Editing a nanobody against a clostridial HIT domain protein

An isoleucine on a short helix near the N-terminus was the landmark of this site, a hydrophobic side chain with charged and polar loops nearby. It belonged to the target, a HIT domain-containing protein from Clostridia, and the binder was a nanobody. All structures here were modeled, and every verdict on binding was a prediction drawn from those models rather than a measurement.

Target sequence: MDCIFCKIANGEIPSSKVYEDDKILAFNDLNPVAPYHILVIPKKHYASILDVPAEEMGIIADIHNAINTIAKEKGFDKTGFRIINNCGEDGGQEVKHIHYHVLAGKKLPNYEAEEK

Starting nanobody: QVQLQESGGGLVQAGGSLRLSCAGSGRTFSIFVMAWFRQAPGKEREFVSSIYLRSGGTVYRDSVKGRFTIARDNAANAVYLQMNSLKPEDTAVYYCAAFSKSYDGSYWGQGTQVTVSS

Backbone model:
């Protein structure tokens, strides 16, 4: 796969790793918007959540298990965090390899309704 | 499609400097990262540096941190690699790569030879 997140997952492009197992890689975002801004990806390529076959949805559980582990190790399991998965253009997905943002370490902004 | 053209390679003595350029043309609007890779004879291609075109965020291979600087010129659809304090182990063909927001999309240049003599 020539996908940039696939290259990060296979070690070809270095990353600031936070967590890694056989199926999951988590690494720090280069442009964090919070004290913790971690990207969590499956090593297998799926373009988006819509592209994960029903029989493979266990990978999503693996992602959330990794997030729980990270939260406990970093200490933000006690203070709270936000998980974001963007899908498609309107969702703001910029890389066509499914990824979850984990934001923590500060009071996060409330959601705002879009103005007219 | 996207076409990439590298330039600026050459022969230089250890401790010297070179500046590599990579110009992109074609459908470049979906490119979000540009990168440099290198390949020495008989070795696998390895990552050198990358830059996120929107934010300017950079990544470097550990062995080049502090010596190499990647920079972008968004108006020119180009990236540059300033290589200082060059060492014989930096000798390789340097390839420019561009990564598209479209799934599986990557584009590669033909490469430019960098030779560092002792």

Residues were numbered sequentially along each chain, not by an antibody scheme. At the start, the binder's Phe32, Val33 and Phe99 gathered around that isoleucine, target Ile4, while its framework residues Phe37 and Phe47 covered target Ile13. Each mutant was built on, and compared with, the best design so far, called the template.

When aspartate was put in place of Ser102, in the binder's CDR3, predicted binding strengthened, and this mutant became the template. Both side chains only grazed target Lys96. A negative charge near that lysine may have been favorable, but no salt bridge appeared, so the contacts left the gain unexplained.

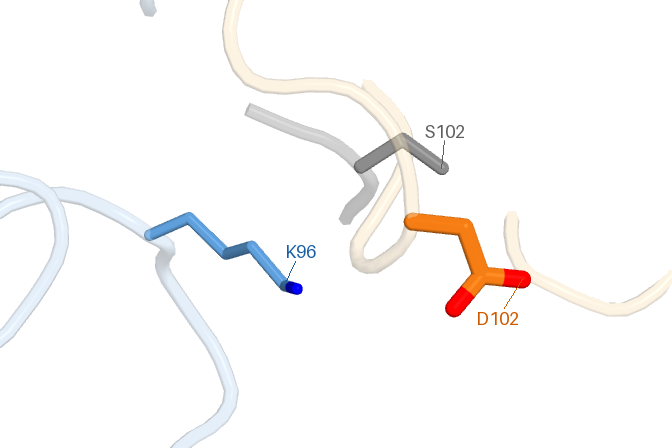
Aspartate (orange, new) in place of binder Ser102 (gray, old), with target Lys96 (blue). The close-ups each come from a single predicted structure, whose polar contacts are dashed; the discussion ignores those that don't recur across predictions.

What phenylalanine in place of Asp104 did was sharply reduce predicted binding. This CDR3 aspartate had rested against target His45 and hydrogen-bonded to it, whereas the mutant could not be placed reliably on the target. A large, rigid ring may have been hard to accommodate there.

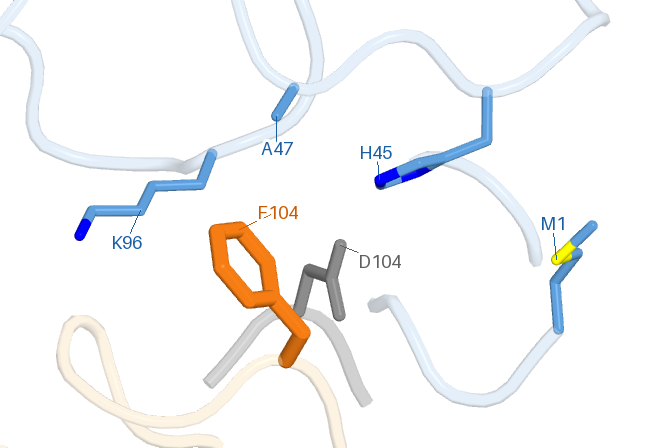
Phenylalanine in place of binder Asp104, with target Met1, His45, Ala47 and Lys96.

The mutant with tyrosine in place of Ser55, in CDR2, showed about the same predicted binding, and the template stood. Serine had hydrogen-bonded to target Asn31, while tyrosine simply leaned against it. That bond was apparently dispensable, or the larger ring made up for it.

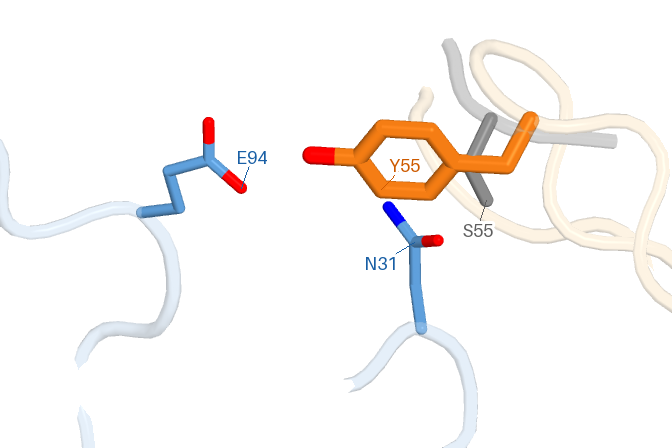
Tyrosine in place of binder Ser55, with target Asn31 and Glu94.

Leucine in place of Val33, lysine in place of Arg54, phenylalanine in place of Val59 and arginine in place of Lys101 together brought a large predicted loss. In the template, Val33 had touched target Ile4, Val59 had covered target Pro14 and Leu30, and Arg54 and Lys101 had met target Glu94, the arginine through a salt bridge. The mutant had no dependable pose. Enlarging both valines may have crowded the interface, but no edit could be singled out.

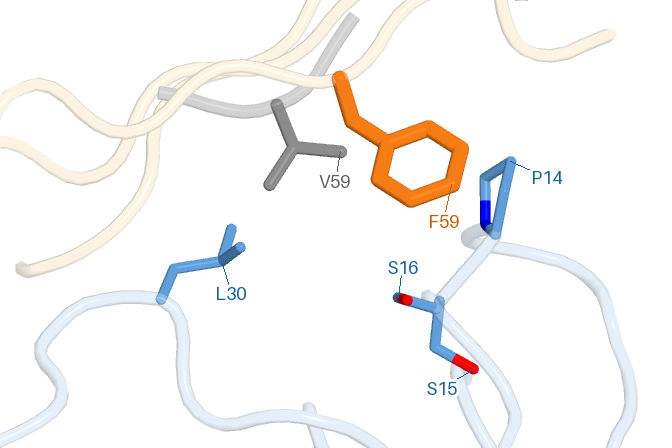
Phenylalanine in place of binder Val59, with target Pro14, Ser15, Ser16 and Leu30.

Carrying proline in place of Asp104, the binder was expected to attach less firmly, so aspartate stayed. The hydrogen bond and packing with target His45 disappeared, and proline only brushed target Asp2. Proline restricts the backbone and lacks an amide hydrogen, so it may have bent CDR3 away from the histidine.

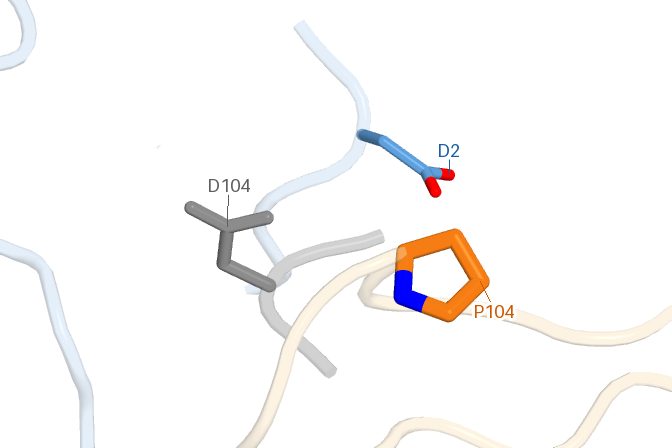
Proline in place of binder Asp104, with target Asp2 and the old binder laid onto the new pose.

With phenylalanine in place of Gly57, alanine in place of Val59, glycine in place of Phe99 and leucine in place of Gly105, predicted affinity fell steeply, and no credible complex emerged. The binder's Phe99 had lain across target Cys3, Ile4 and Lys7, and its Val59 across target Pro14 and Leu30, while the original glycines had made little contact. Stripping away hydrophobic surface was a plausible cause, though the added bulk could also have interfered.

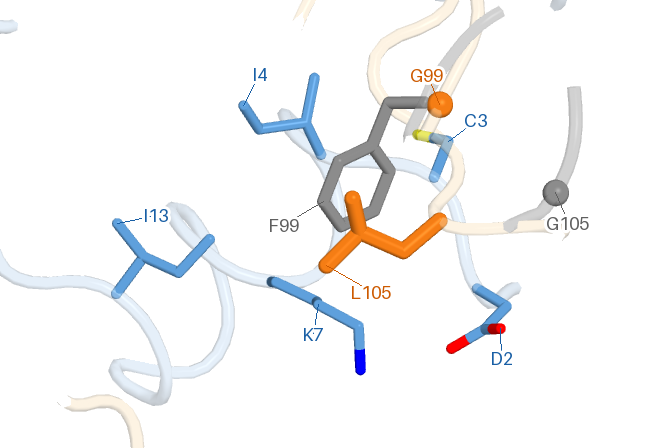
Glycine in place of binder Phe99 and leucine in place of Gly105, laid onto the template's pose, with target Asp2, Cys3, Ile4, Lys7 and Ile13.

When phenylalanine was put in place of Tyr52, in CDR2, modeled binding weakened, and the edit was dropped. Both rings sat against target Leu30, so the contacts offered no explanation. The only chemical difference was the hydroxyl, which hinted that a polar tip suited this position.

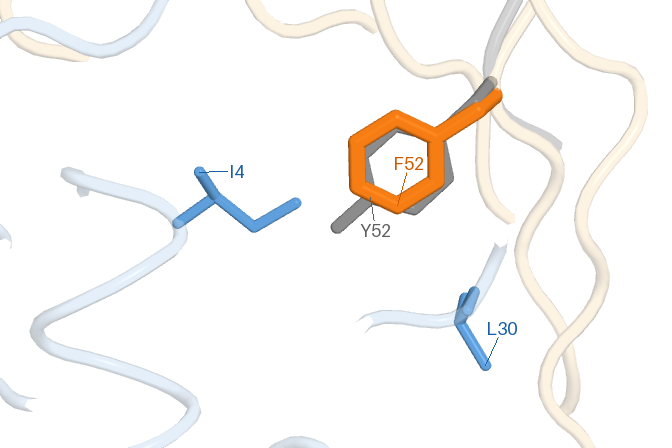
Phenylalanine in place of binder Tyr52, with target Ile4 and Leu30.

What asparagine in place of Tyr52, serine in place of Arg54, glutamine in place of Phe99 and aspartate in place of Ser106 did together was greatly reduce predicted binding, leaving the pose uncertain. The edits removed the rings facing target Leu30 and Ile4 and the arginine paired with target Glu94. They also put a negative charge where serine had hydrogen-bonded to target Asp2, itself negative. Any of these could have contributed.

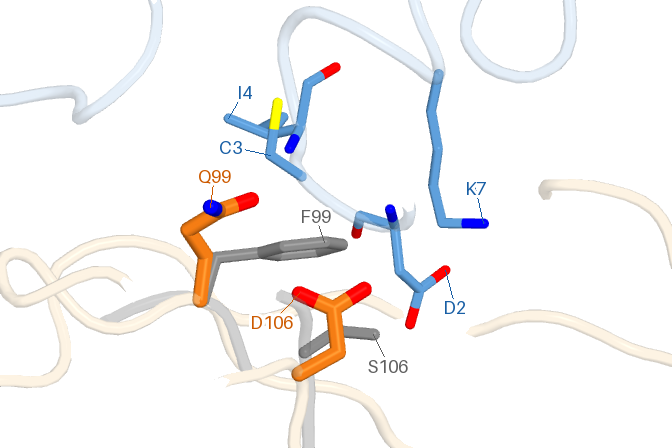
Glutamine in place of binder Phe99 and aspartate in place of Ser106, laid onto the template's pose, with target Asp2, Cys3, Ile4 and Lys7.

The mutant with alanine in place of Ser106, in CDR3, showed greatly improved predicted binding and became the template. Serine's hydrogen bond to target Asp2 gave way to simple packing. Meanwhile the binder's Asp104 gained a backbone-to-backbone hydrogen bond with target Cys3, and its framework Trp108 came to rest on target Asp2. Removing the hydroxyl seemingly let the loop settle more closely, a reminder that a hydrogen bond can cost more than it returns.

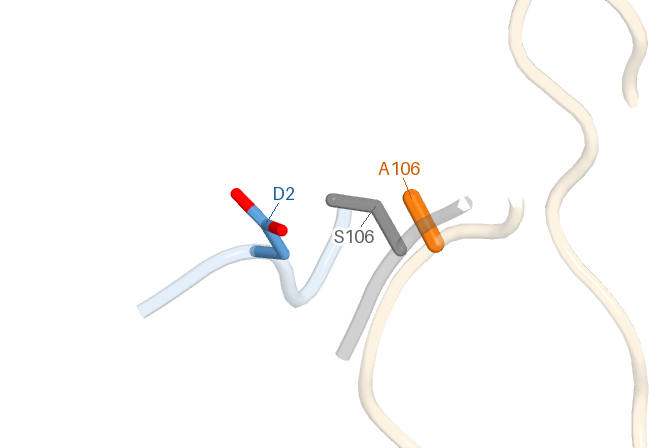
Alanine in place of binder Ser106, with target Asp2.

For alanine in place of Val33, phenylalanine in place of Tyr52, leucine in place of Asp102 and glycine in place of Ala106, the predicted consequence was a heavy loss, with no trustworthy pose. The old residues had touched target Ile4, Leu30, Lys96 (faintly) and Asp2, respectively. The set altered both positions improved earlier and repeated the unfavorable phenylalanine, so blame could not be apportioned.

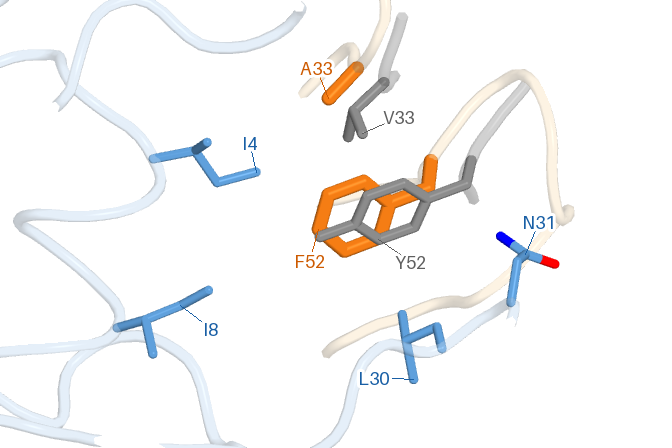
Phenylalanine in place of binder Tyr52 and alanine in place of Val33, with target Ile4, Ile8, Leu30 and Asn31.

Carrying isoleucine in place of Tyr52, tyrosine in place of Arg54, tryptophan in place of Tyr103 and histidine in place of Ala106, the binder was predicted to attach far less firmly. Its placement became unclear. The template's Tyr52 had met target Leu30, Arg54 had paired with target Glu94, and Tyr103 had skimmed target Lys96. Histidine may have been too large for alanine's spot against target Asp2, though that edit was not tested alone.

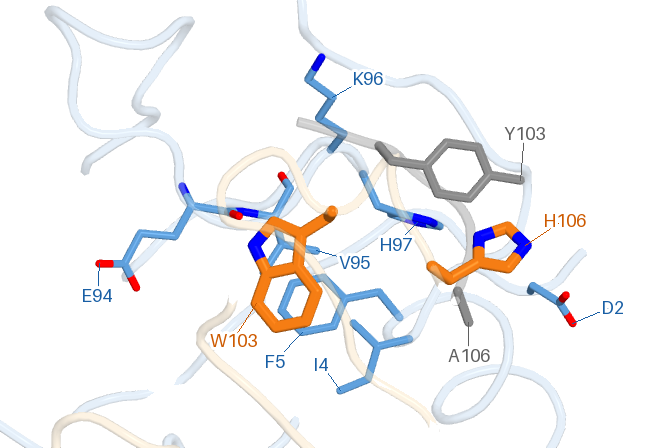
Tryptophan in place of binder Tyr103 and histidine in place of Ala106, laid onto the template's pose, with target Asp2, Ile4, Phe5 and Glu94 through His97.

With alanine in place of Val33, alanine in place of Ser55, tryptophan in place of Phe99 and arginine in place of Lys101, predicted affinity increased, and all four edits entered the template. Tryptophan kept phenylalanine's contacts with target Ile4 and Lys7, reached target Cys3 and Ile13, and hydrogen-bonded to the backbone of target Asp2, as its ring nitrogen allows. Arginine added a salt bridge to target Glu94, which lysine had merely touched. The binder's Ala33 drew back from target Ile4, perhaps making room for tryptophan, and its Ala55 met target Asn31 without a hydrogen bond.

Elsewhere, the binder's Phe32 reached target Glu94 and its Tyr52 reached target Ile4, while Asp104 lost its backbone bond to target Cys3. The gain belonged to the set as a whole.

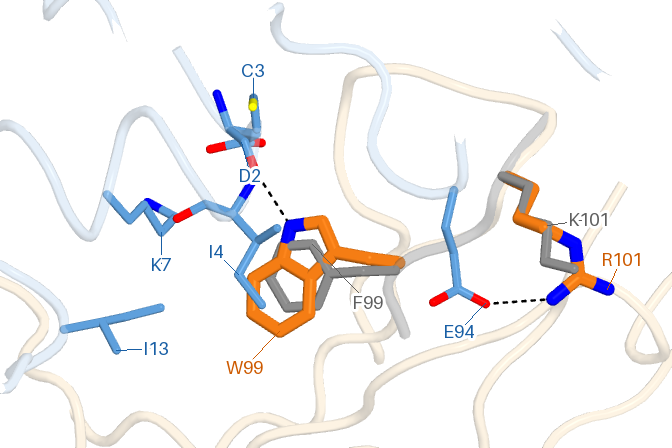
Tryptophan in place of binder Phe99 and arginine in place of Lys101, with target Asp2, Cys3, Ile4, Lys7, Ile13 and Glu94.

When lysine was put back in place of Arg101, predicted binding persisted almost unchanged, and the template kept arginine. Lysine still lay against target Glu94 but formed no salt bridge. That bridge was therefore unlikely to explain the preceding gain, and either long, positive side chain seemed adequate.

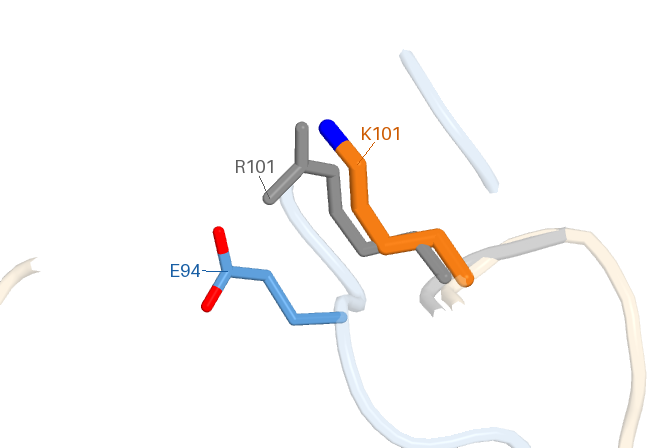
Lysine in place of binder Arg101, with target Glu94.

What glutamate in place of Tyr52 did was leave predicted binding much as it was, so tyrosine stayed. Glutamate kept the contact with target Leu30, gave up target Ile4 and hydrogen-bonded to target Asn31, while the binder's Trp99 slipped off target Cys3. The new bond may have offset the lost packing, consistent with a polar tip being useful here.

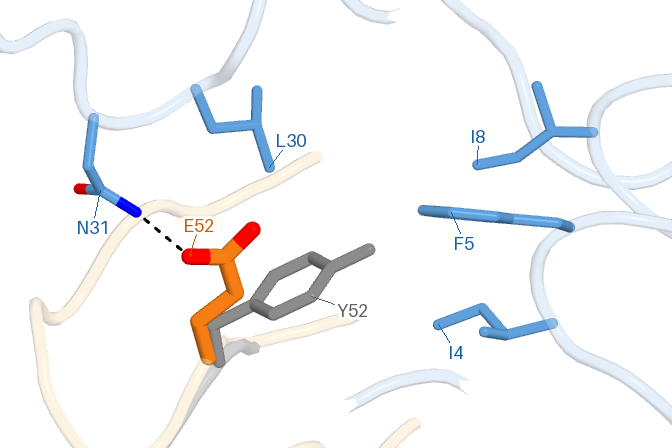
Glutamate in place of binder Tyr52, with target Ile4, Phe5, Ile8, Leu30 and Asn31.

The mutant with leucine in place of Gly57, in CDR2, showed essentially unchanged predicted binding and was set aside. Leucine pressed against target Leu30 and Asn31, which glycine had hardly reached. The binder's Trp108 also gained target Lys7, but its Ala55 lost target Asn31. Evidently there was room for a side chain, with little net benefit.

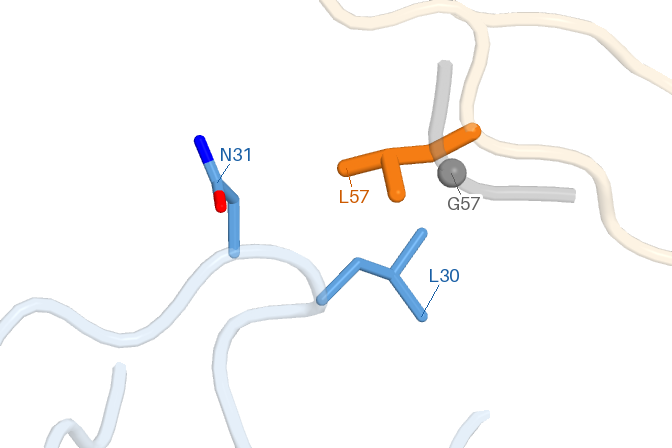
Leucine in place of binder Gly57, with target Leu30 and Asn31.

Valine in place of Phe32, phenylalanine in place of Val59, glycine in place of Trp99 and leucine in place of Arg101 produced a severe predicted loss, and no convincing pose remained. These edits removed the aromatic rings around target Ile4, erased the charge facing target Glu94 and enlarged the residue over target Pro14 and Leu30. Hollowing out the hydrophobic center was a likely contributor, although its effect could not be separated.

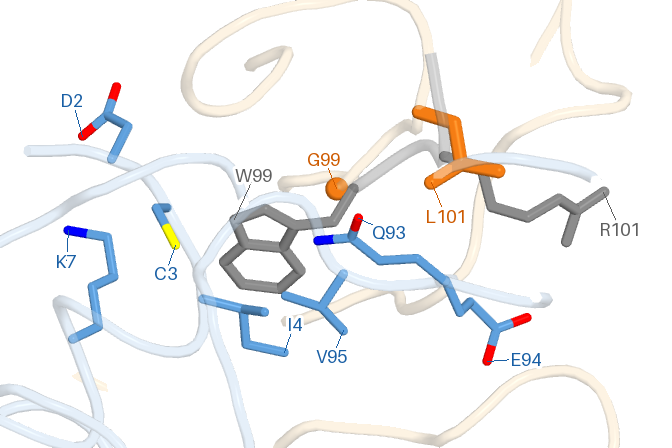
Leucine in place of binder Arg101 and glycine in place of Trp99, laid onto the template's pose, with target Asp2, Cys3, Ile4, Lys7, Gln93, Glu94 and Val95.

Carrying isoleucine in place of Asp104, the binder was expected to attach about as firmly, and the template was retained. Aspartate had touched target Met1, His45 and Lys96, whereas isoleucine kept only His45, without the hydrogen bond. The binder's Arg101 gained a backbone hydrogen bond with target Lys96, while its Trp99 and Trp108 lost some packing. Taken with the phenylalanine and proline mutants, made on an earlier template, this suggested that size and backbone shape mattered more here than charge.

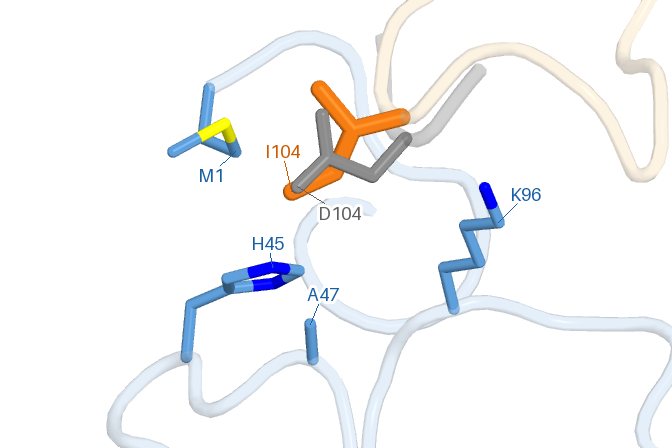
Isoleucine in place of binder Asp104, with target Met1, His45, Ala47 and Lys96.

With aspartate in place of Tyr103, in CDR3, predicted affinity was roughly maintained, and the edit was not kept. Neither residue did more than graze target Lys96. The binder's Asp102 and Asp104 gained backbone hydrogen bonds with target Lys96 and Cys3, respectively, while its Trp99 lost target Ile13. The side chain itself seemed peripheral.

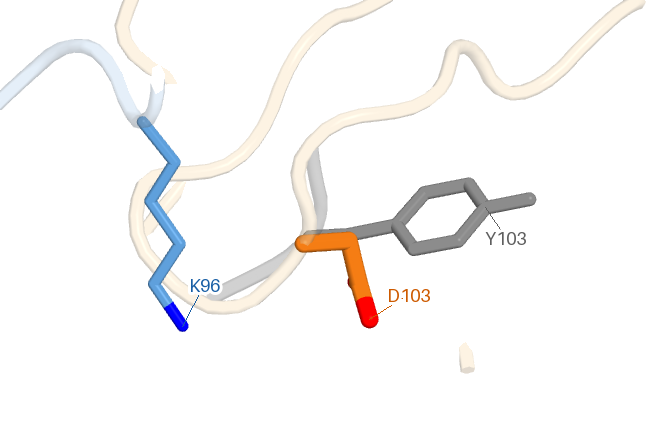
Aspartate in place of binder Tyr103, with target Lys96.

When aspartate was put in place of Val59, glutamate in place of Arg101, histidine in place of Asp104 and lysine in place of Gly105, predicted binding weakened drastically, and the complex could not be modeled with confidence. The set put a charge where valine had covered target Pro14 and Leu30, and an acid opposite target Glu94. It also added bulk beside target His45 and where glycine had skimmed target Asp2 and Cys3. Repulsion and crowding were both plausible, but neither was isolated.

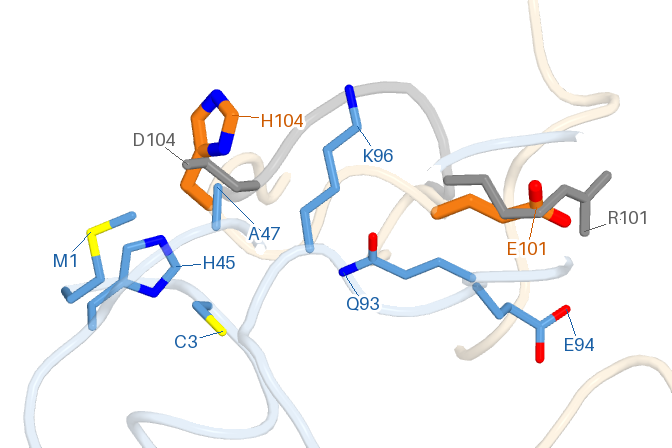
Histidine in place of binder Asp104 and glutamate in place of Arg101, laid onto the template's pose, with target Met1, Cys3, His45, Ala47, Gln93, Glu94 and Lys96.

The best design overall was the template carrying Ala33, Ala55, Trp99, Arg101, Asp102 and Ala106. It had a confidently modeled interface and was predicted to bind far better than the starting nanobody.

Final nanobody: QVQLQESGGGLVQAGGSLRLSCAGSGRTFSIFAMAWFRQAPGKEREFVSSIYLRAGGTVYRDSVKGRFTIARDNAANAVYLQMNSLKPEDTAVYYCAAWSRDYDGAYWGQGTQVTVSS

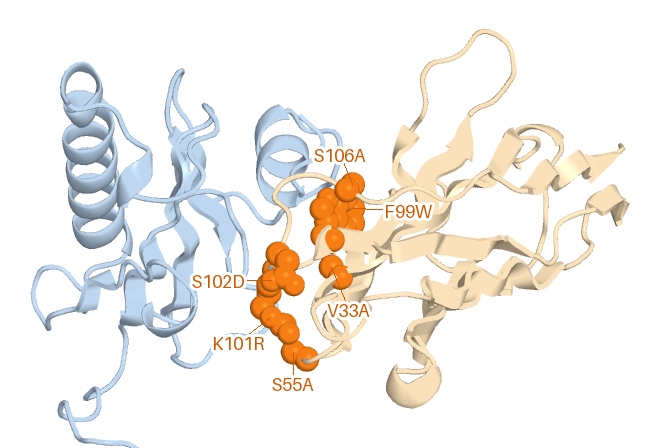
The final complex, with the target pale blue, the binder pale orange and the side chains that differ from the start as orange spheres.

The predictions favored a binder that covered the target's hydrophobic patch with aromatic side chains: Trp99 and Phe32 around target Ile4, and Phe37 and Phe47 over target Ile13. Val59 completed the cover at target Pro14 and Leu30. These assignments rested on modeled contacts and combined edits, since none of those positions was changed alone.

The clearest single preference was for a small, nonpolar alanine at binder position 106, against target Asp2 alongside the binder's Trp108. The models also favored aspartate over serine at position 102, and accepted arginine or lysine at 101 facing target Glu94, a polar-tipped residue at 52 beside target Leu30, and a medium-sized residue at 104 against target His45. Binder positions 55, 57 and 103 tolerated the single edits tried.

The predictions argued against phenylalanine at binder position 52 and against phenylalanine or proline at 104. Less directly, they discouraged removing the ring at 99, replacing the valine at 59, or setting an acid against target Asp2 or Glu94. Overall they favored a close fit around the target's N-terminal segment over any single side-chain hydrogen bond or salt bridge.